# A nanobody on the surface of an archaeal peptidase A2 domain

The surface this nanobody covers is a patch of β-strands, with exposed aliphatic side chains at its centre and loops bearing charged residues around its rim. It belongs to a peptidase A2 domain-containing protein from unclassified Candidatus Altiarchaeales.

Target sequence: MDMILFPDWNIESFTFDVQIGNEKFIGFVDTGADDTAIKEESYIRTKREPLPVTVDVETLSGVKALPQDIVEIEFLGISRTSRIVISPRKFAPSLEKTGVEVLIGRRHLNKVVITIDSDSGIEISEKSYS

Starting nanobody: DVQLVESGGGLVQPGGSLRLSCAASGRISSSHLFGWFRQAPGKEREFVVAIPWGPGGDDAVSLEGRFTISRDNAKNTVYLQINSLRPEDTAVYYCASEDIGRGKPSSLGRGGAYWGQGTLVTVSS

Backbone model:
């Protein structure tokens, strides 16, 4: 598979609807992150309660113990159930400007193929093993 | 619609290890969450570990590293491995499950989940 590099990503070109239960959120794929993260104020709308154990997460201001949950997330025609981290802080300024509420990390990208094309954008599909 | 039967509890010495089993029957799907909780005498029920049944099952969440959860999909069984046992691990251990499909709110501990009868673990010197 030939890799196409897109050096000036438009962050708005990579946002999409994320469904958790009956609630919709604005999502963004962050392949640099292990964990999917959701803003605390957005998580409240799900009406879920976090698991009673936190997870240590490396942040720019050091290691922080953050609340977590195990959640099924639907996005871009796929569904994955995995751990999420609930962030009480703002995302990066560029993501805040686009209204991003959920950063999809690698835990919710298990067994998928992501194609990034400068002309056609982002496609995601389930990995097939025949 | 899910029935859960725990086994493997007993009396163990501090520093030992124990593996608990939870045999599940009924309708189980990839959106199910399985977990273990424990309740020591006089205390509230405490979360121990959880694991999703479907893809991404490597994403177990545990109270601490001494607790490891695994599953055997062929046997519809979930296991809790407890290492470096301590007297404070003495409790009745419960297996629980719930379908959390489409991000539905969990009702574990609120009567909406399926629970086993519990298995007693006693750690004494």

Every structure and outcome here is computed, and no binding has been measured. Numbering runs sequentially along each chain, without an antibody scheme. Mutations always belong to the binder, and each mutant is compared with the reference, the best design so far.

Initially, binder residues L33, P52, V61 and I100 surround target I70. Binder F47 rests on target P52 and V53, while binder D59 hydrogen-bonds to target S82 and pairs with target R107.

## CDR3 over the strands

The first mutation, I100→F, replaces a CDR3 side chain that lies against target I70. Predicted affinity is higher, and this mutant becomes the reference. The ring reaches target I20, R48, V71 and E72, probably covering more surface than isoleucine can. Binder E98 gains a salt bridge to target R48, and binder S107 settles against the same arginine, although binder R102 loses its backbone hydrogen bond to target E72.

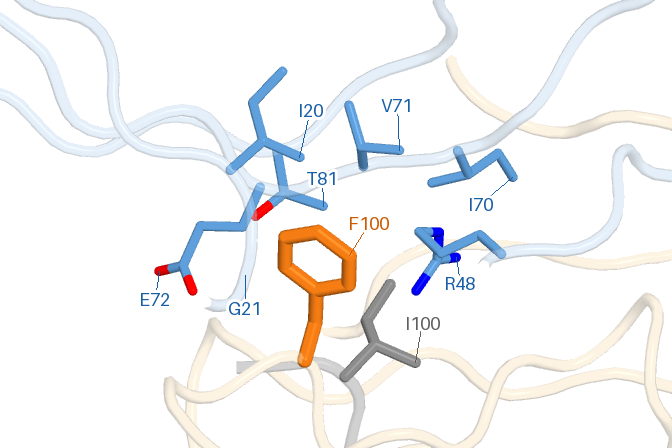
I100→F near target R48, I70, V71 and E72, with the old side chain gray, the new one orange and target residues blue. The close-ups each come from a single predicted structure, whose polar contacts are dashed; the text goes by what most predictions agree on, which may be fewer bonds.

The next mutant combines S31→G, F100→I, R102→N and R110→K. Binder S31 grazes target E72, F100 makes the contacts just described, R102 meets target Q19 and pairs with E74, and R110 touches target E49 and the K47 backbone. The set is predicted to be deleterious, and no reliable pose emerges. Losing the ring may contribute, but the effects cannot be separated.

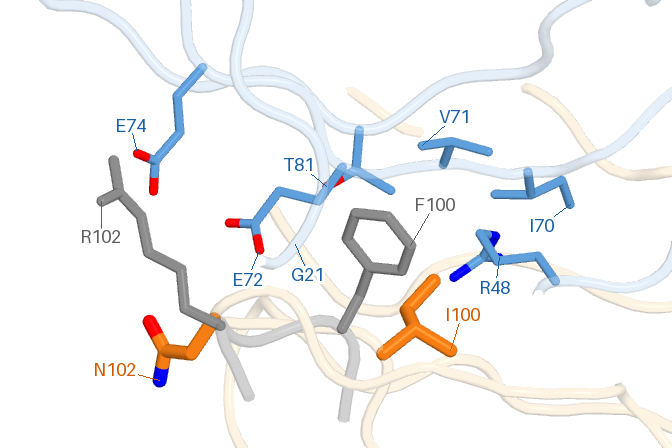
F100→I and R102→N near target R48, I70, E72 and E74.

## The loops at the rim

P55→D changes a CDR2 residue without a stable partner, while G103→R replaces a glycine whose backbone hydrogen-bonds to target N22. Predicted affinity is much lower. The model cannot place the binder with confidence, and the old contacts do not reveal which mutation is responsible.

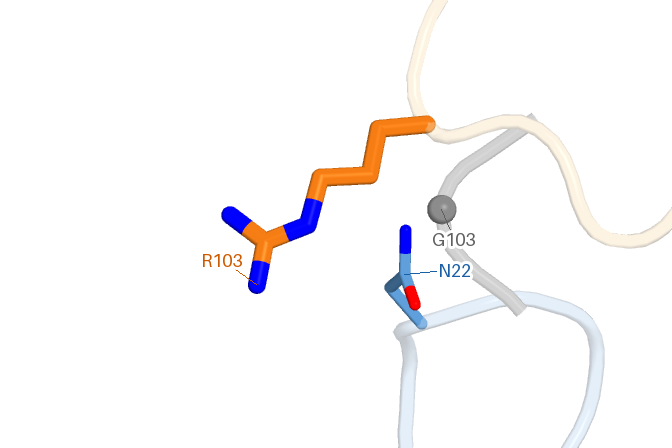
G103→R beside target N22.

P55→D is next paired with S107→Q, at a serine that lies on target R48 and hydrogen-bonds to the E49 backbone. The pair is predicted to be damaging and leaves the binding mode uncertain. A longer side chain might disturb this close approach.

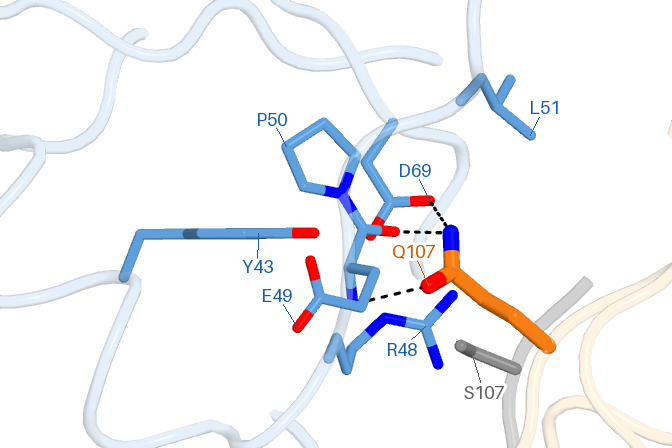
S107→Q near target R48, E49 and D69.

Another mutant joins P55→D to P105→S, where the proline only brushes target K47. Here predicted affinity is lower. Binder D55 skims target N110 and K111, S105 meets target K47, F100 gains target T81, and R110 pairs with target E49. However, F100 leaves target I20 and S107 leaves target R48. Removing prolines may loosen the loops enough to offset the gains.

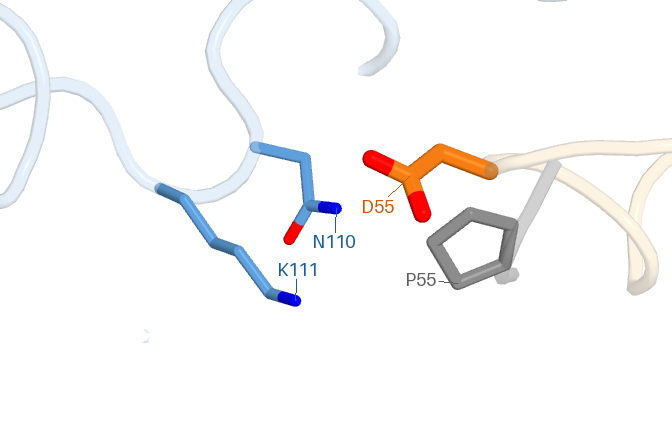
P55→D near target N110 and K111.

S107→Q alone tests the serine's contacts with target R48 and E49. It is predicted to be strongly deleterious, with no dependable pose. The loop as it stands in this reference apparently accommodates glutamine poorly.

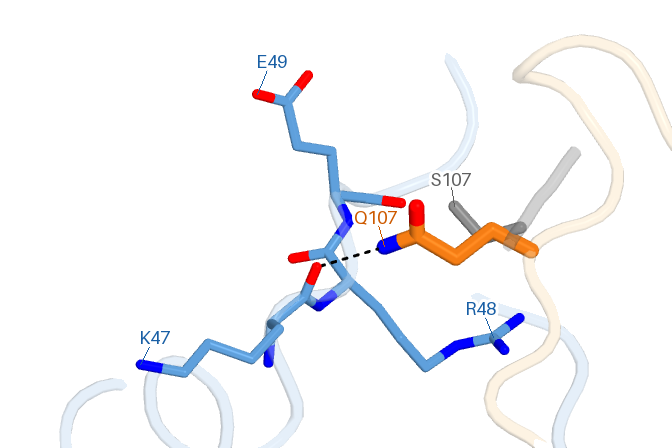
S107→Q beside target K47, R48 and E49.

## The central patch and its borders

L33→F alters a CDR1 residue resting on target I70. Predicted affinity is far lower, and the complex has no well-defined arrangement. With several binder side chains already around I70, a rigid ring probably lacks room.

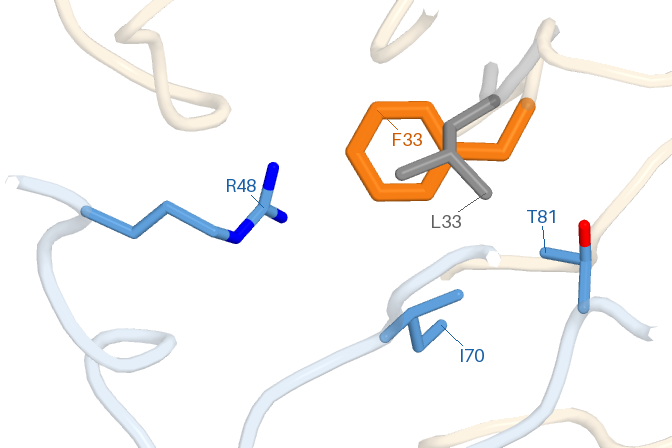
L33→F near target R48, I70 and T81.

S31→N, A50→R, F100→E and G109→H come together. Binder S31, A50 and G109 lightly touch target E72, I70 and the E49–L51 stretch, respectively, while F100 spans target R48, V71 and E72. The combination is predicted to be highly damaging and yields no trustworthy pose. Placing charges over a hydrophobic patch is a plausible cost, though no mutation is isolated.

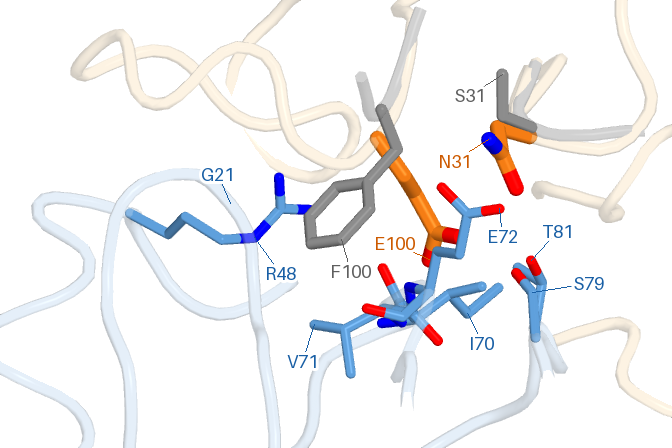
F100→E and S31→N, overlaid on the reference pose, near target R48, I70, V71 and E72.

R102→F replaces the arginine that contacts target Q19 and forms a salt bridge with E74. Predicted affinity is much lower, and the binder's placement is unresolved. A large nonpolar ring may be ill suited to this polar edge.

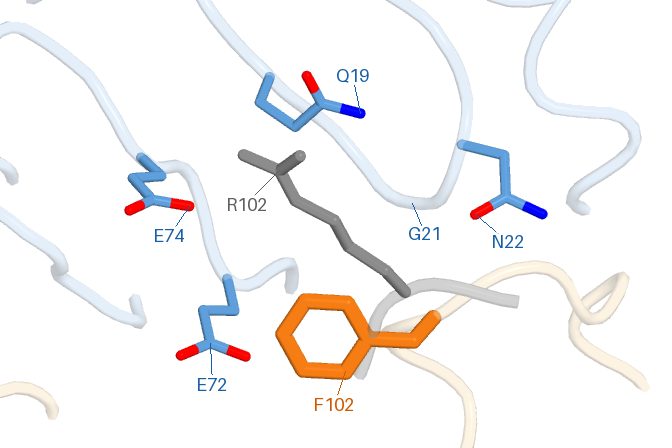
R102→F near target Q19, N22, E72 and E74.

F100→I with R102→N removes both the ring against target R48 and V71 and the charge facing target E74. This is predicted to be deleterious. The pose shifts: I100 returns to target I70, and N102 makes a backbone hydrogen bond to target E72. Binder K104 and R110 gain polar contacts with target R48 and E49, respectively, but E98 and S107 lose target R48, and F47 loses target L51. The pattern suggests that the ring helps organize its neighbours.

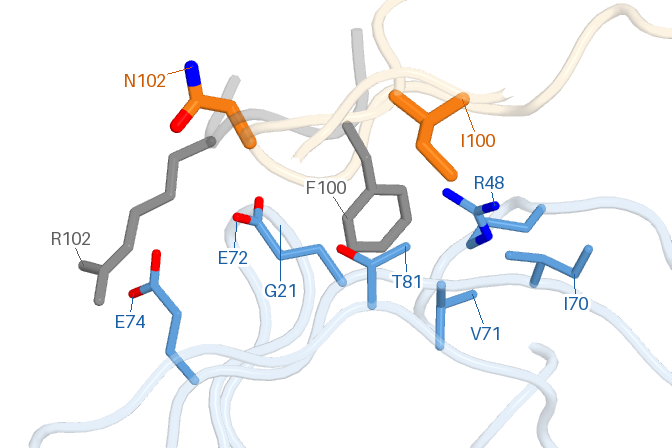
F100→I and R102→N near target R48, I70, V71, E72 and E74.

E98→R, G103→S, P105→Y and S106→W remodel CDR3. Binder E98 pairs with target R48, G103 bonds to target N22, and P105 and S106 graze target K47 and R48. The set is predicted to be severely damaging, with no credible docking. Charge repulsion from target R48 and crowding by the new rings are both possible causes.

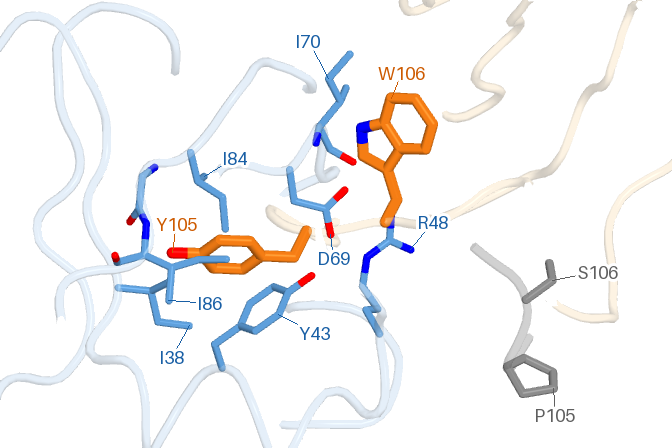
P105→Y and S106→W, overlaid on the reference pose, near target Y43, R48 and D69.

I51→Y changes a CDR2 residue with only marginal contact to target I70. Predicted affinity is far lower, and no pose is convincing. That contact explains little; an aromatic side chain may instead disturb the nanobody's own packing.

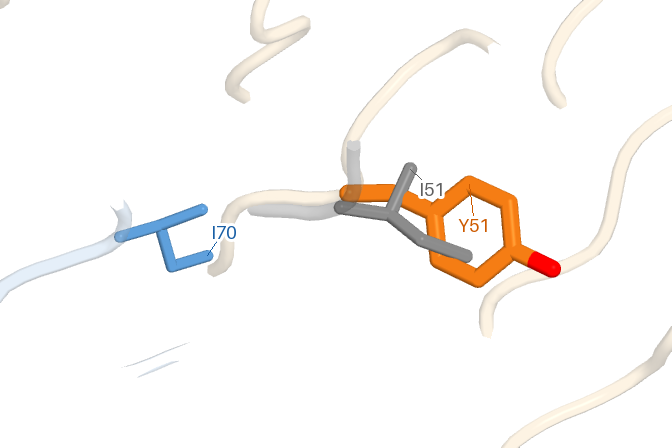
I51→Y, overlaid on the reference pose, near target I70.

## The charged flanks

S31→K, P52→S, R102→H and S107→T are combined. Binder S31 brushes target E72, P52 lies on target I70 and T81, R102 pairs with target E74, and S107 holds target R48 and E49. Predicted affinity is lower. In a shifted pose, binder K31 forms salt bridges with target E72 and E74, and R110 with target E49. Yet S52 keeps only target T81, H102 and T107 have no lasting partners, and F100 loses target I20, R48 and V71. Exposed ion pairs seem a poor exchange for that packing.

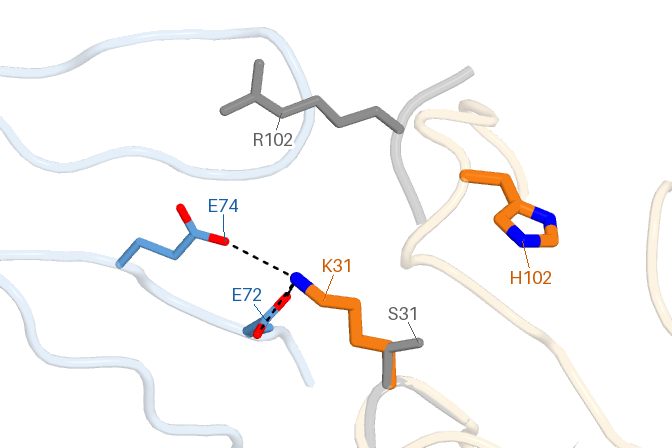
R102→H and S31→K beside target E72 and E74, with the reference overlaid on the mutant's pose.

I51→F, at the fringe of target I70, accompanies R110→E, which replaces the arginine touching target E49 and the K47 backbone. The pair is predicted to be strongly deleterious and gives no settled pose. Either a ring at 51 or an acid facing target E49 could be responsible.

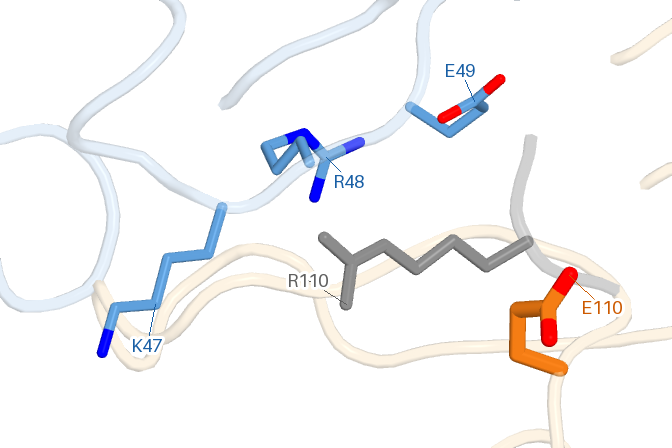
R110→E, overlaid on the reference pose, near target K47, R48 and E49.

S107→Q with R110→E alters both of these residues' contacts along target K47–E49. Predicted affinity is much lower, again without a reliable complex. Since S107→Q alone does similar harm, the cost of the charge reversal remains unclear.

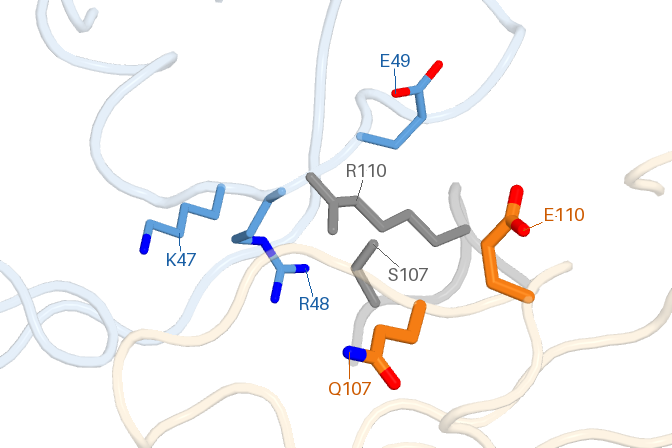
R110→E and S107→Q, overlaid on the reference pose, near target K47, R48 and E49.

## The three CDRs around target I70

L33→V shortens a side chain on target I70, and P55→D replaces the proline that lacks a stable partner. The pair is predicted to be beneficial and is carried forward as the reference. V33 still contacts target I70, while binder D55 and S30 gain backbone hydrogen bonds to target N110 and T81, respectively. Valine may let the loops settle closer, although neither mutation is tested alone.

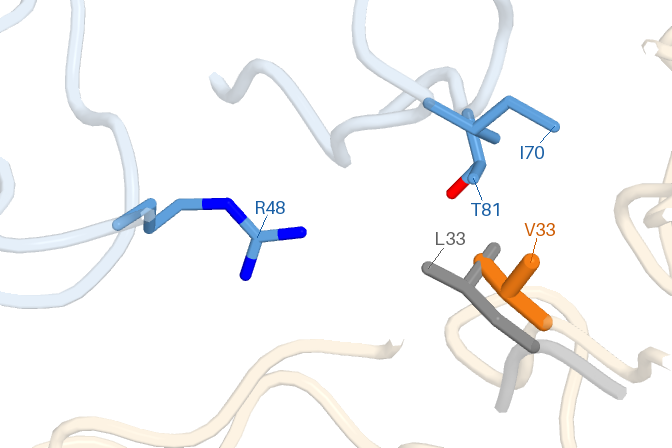
L33→V near target R48, I70 and T81.

R102→N, G103→R, P105→S and S107→Q follow together. In this reference, binder R102 contacts target Q19 and E74, G103 bonds to target N22, P105 has no regular partner, and S107 lies on target R48. The set is predicted to be advantageous and becomes the new reference. Binder R103 hydrogen-bonds to target N22, Q107 lies on target R48 and bonds to the E49 backbone, and S31 bonds to target E72. N102 and S105 make no persistent contact, and S106 loses a backbone bond to target R48. Each mutation appeared earlier in a weaker-scoring mutant, so their value probably depends on the surrounding residues.

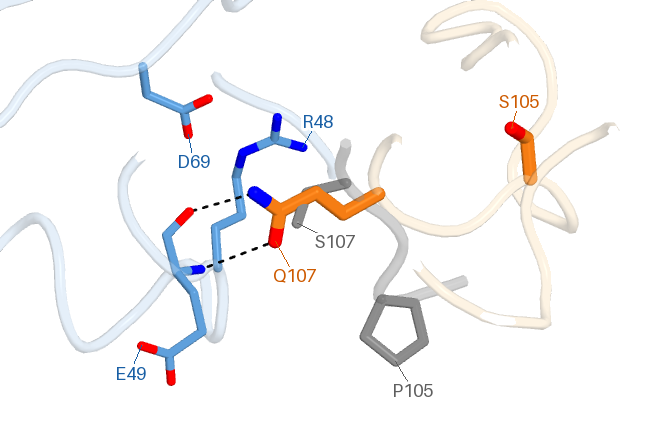
S107→Q and P105→S near target R48, E49 and D69.

V33→Y changes the valine against target I70. It is predicted to be highly damaging, and the model finds no secure pose. As with phenylalanine, the ring is probably too bulky here.

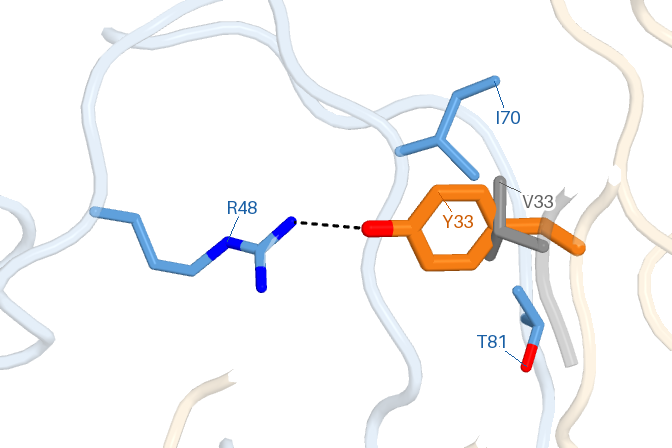
V33→Y near target R48, I70 and T81.

## The whole interface

The best design carries L33→V, P55→D, I100→F, R102→N, G103→R, P105→S and S107→Q. Its predicted affinity is far higher than that of the starting nanobody, and its interface is modelled with confidence.

Final nanobody: DVQLVESGGGLVQPGGSLRLSCAASGRISSSHVFGWFRQAPGKEREFVVAIPWGDGGDDAVSLEGRFTISRDNAKNTVYLQINSLRPEDTAVYYCASEDFGNRKSSQLGRGGAYWGQGTLVTVSS

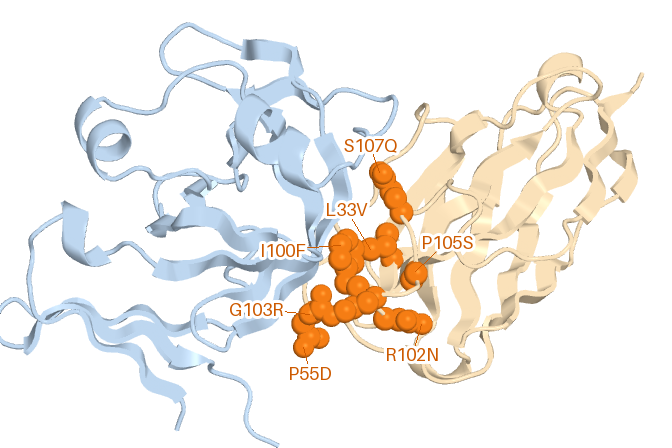
The final complex, with the target pale blue, the binder pale orange and the mutated side chains as orange spheres.

The predictions favor compact nonpolar side chains at binder positions 33, 52 and 61 around target I70, and phenylalanine at 100 across target R48, V71 and E72. Binder F47 covers target L51–V53. Acidic binder residues D59 and E98 complement target R107 and R48, while binder R110 lies against target E49. Polar residues complete the rim, with binder S31, R103 and Q107 bonding to target E72, N22 and the E49 backbone, though R103 and Q107 are favored only in combination with other changes.

The predictions disfavor aromatic rings at binder positions 33, 51 and 102, and combinations that reverse the charge at 98 or 110. Above all, they argue against trading the packing of binder F100 for extra salt bridges at the edge.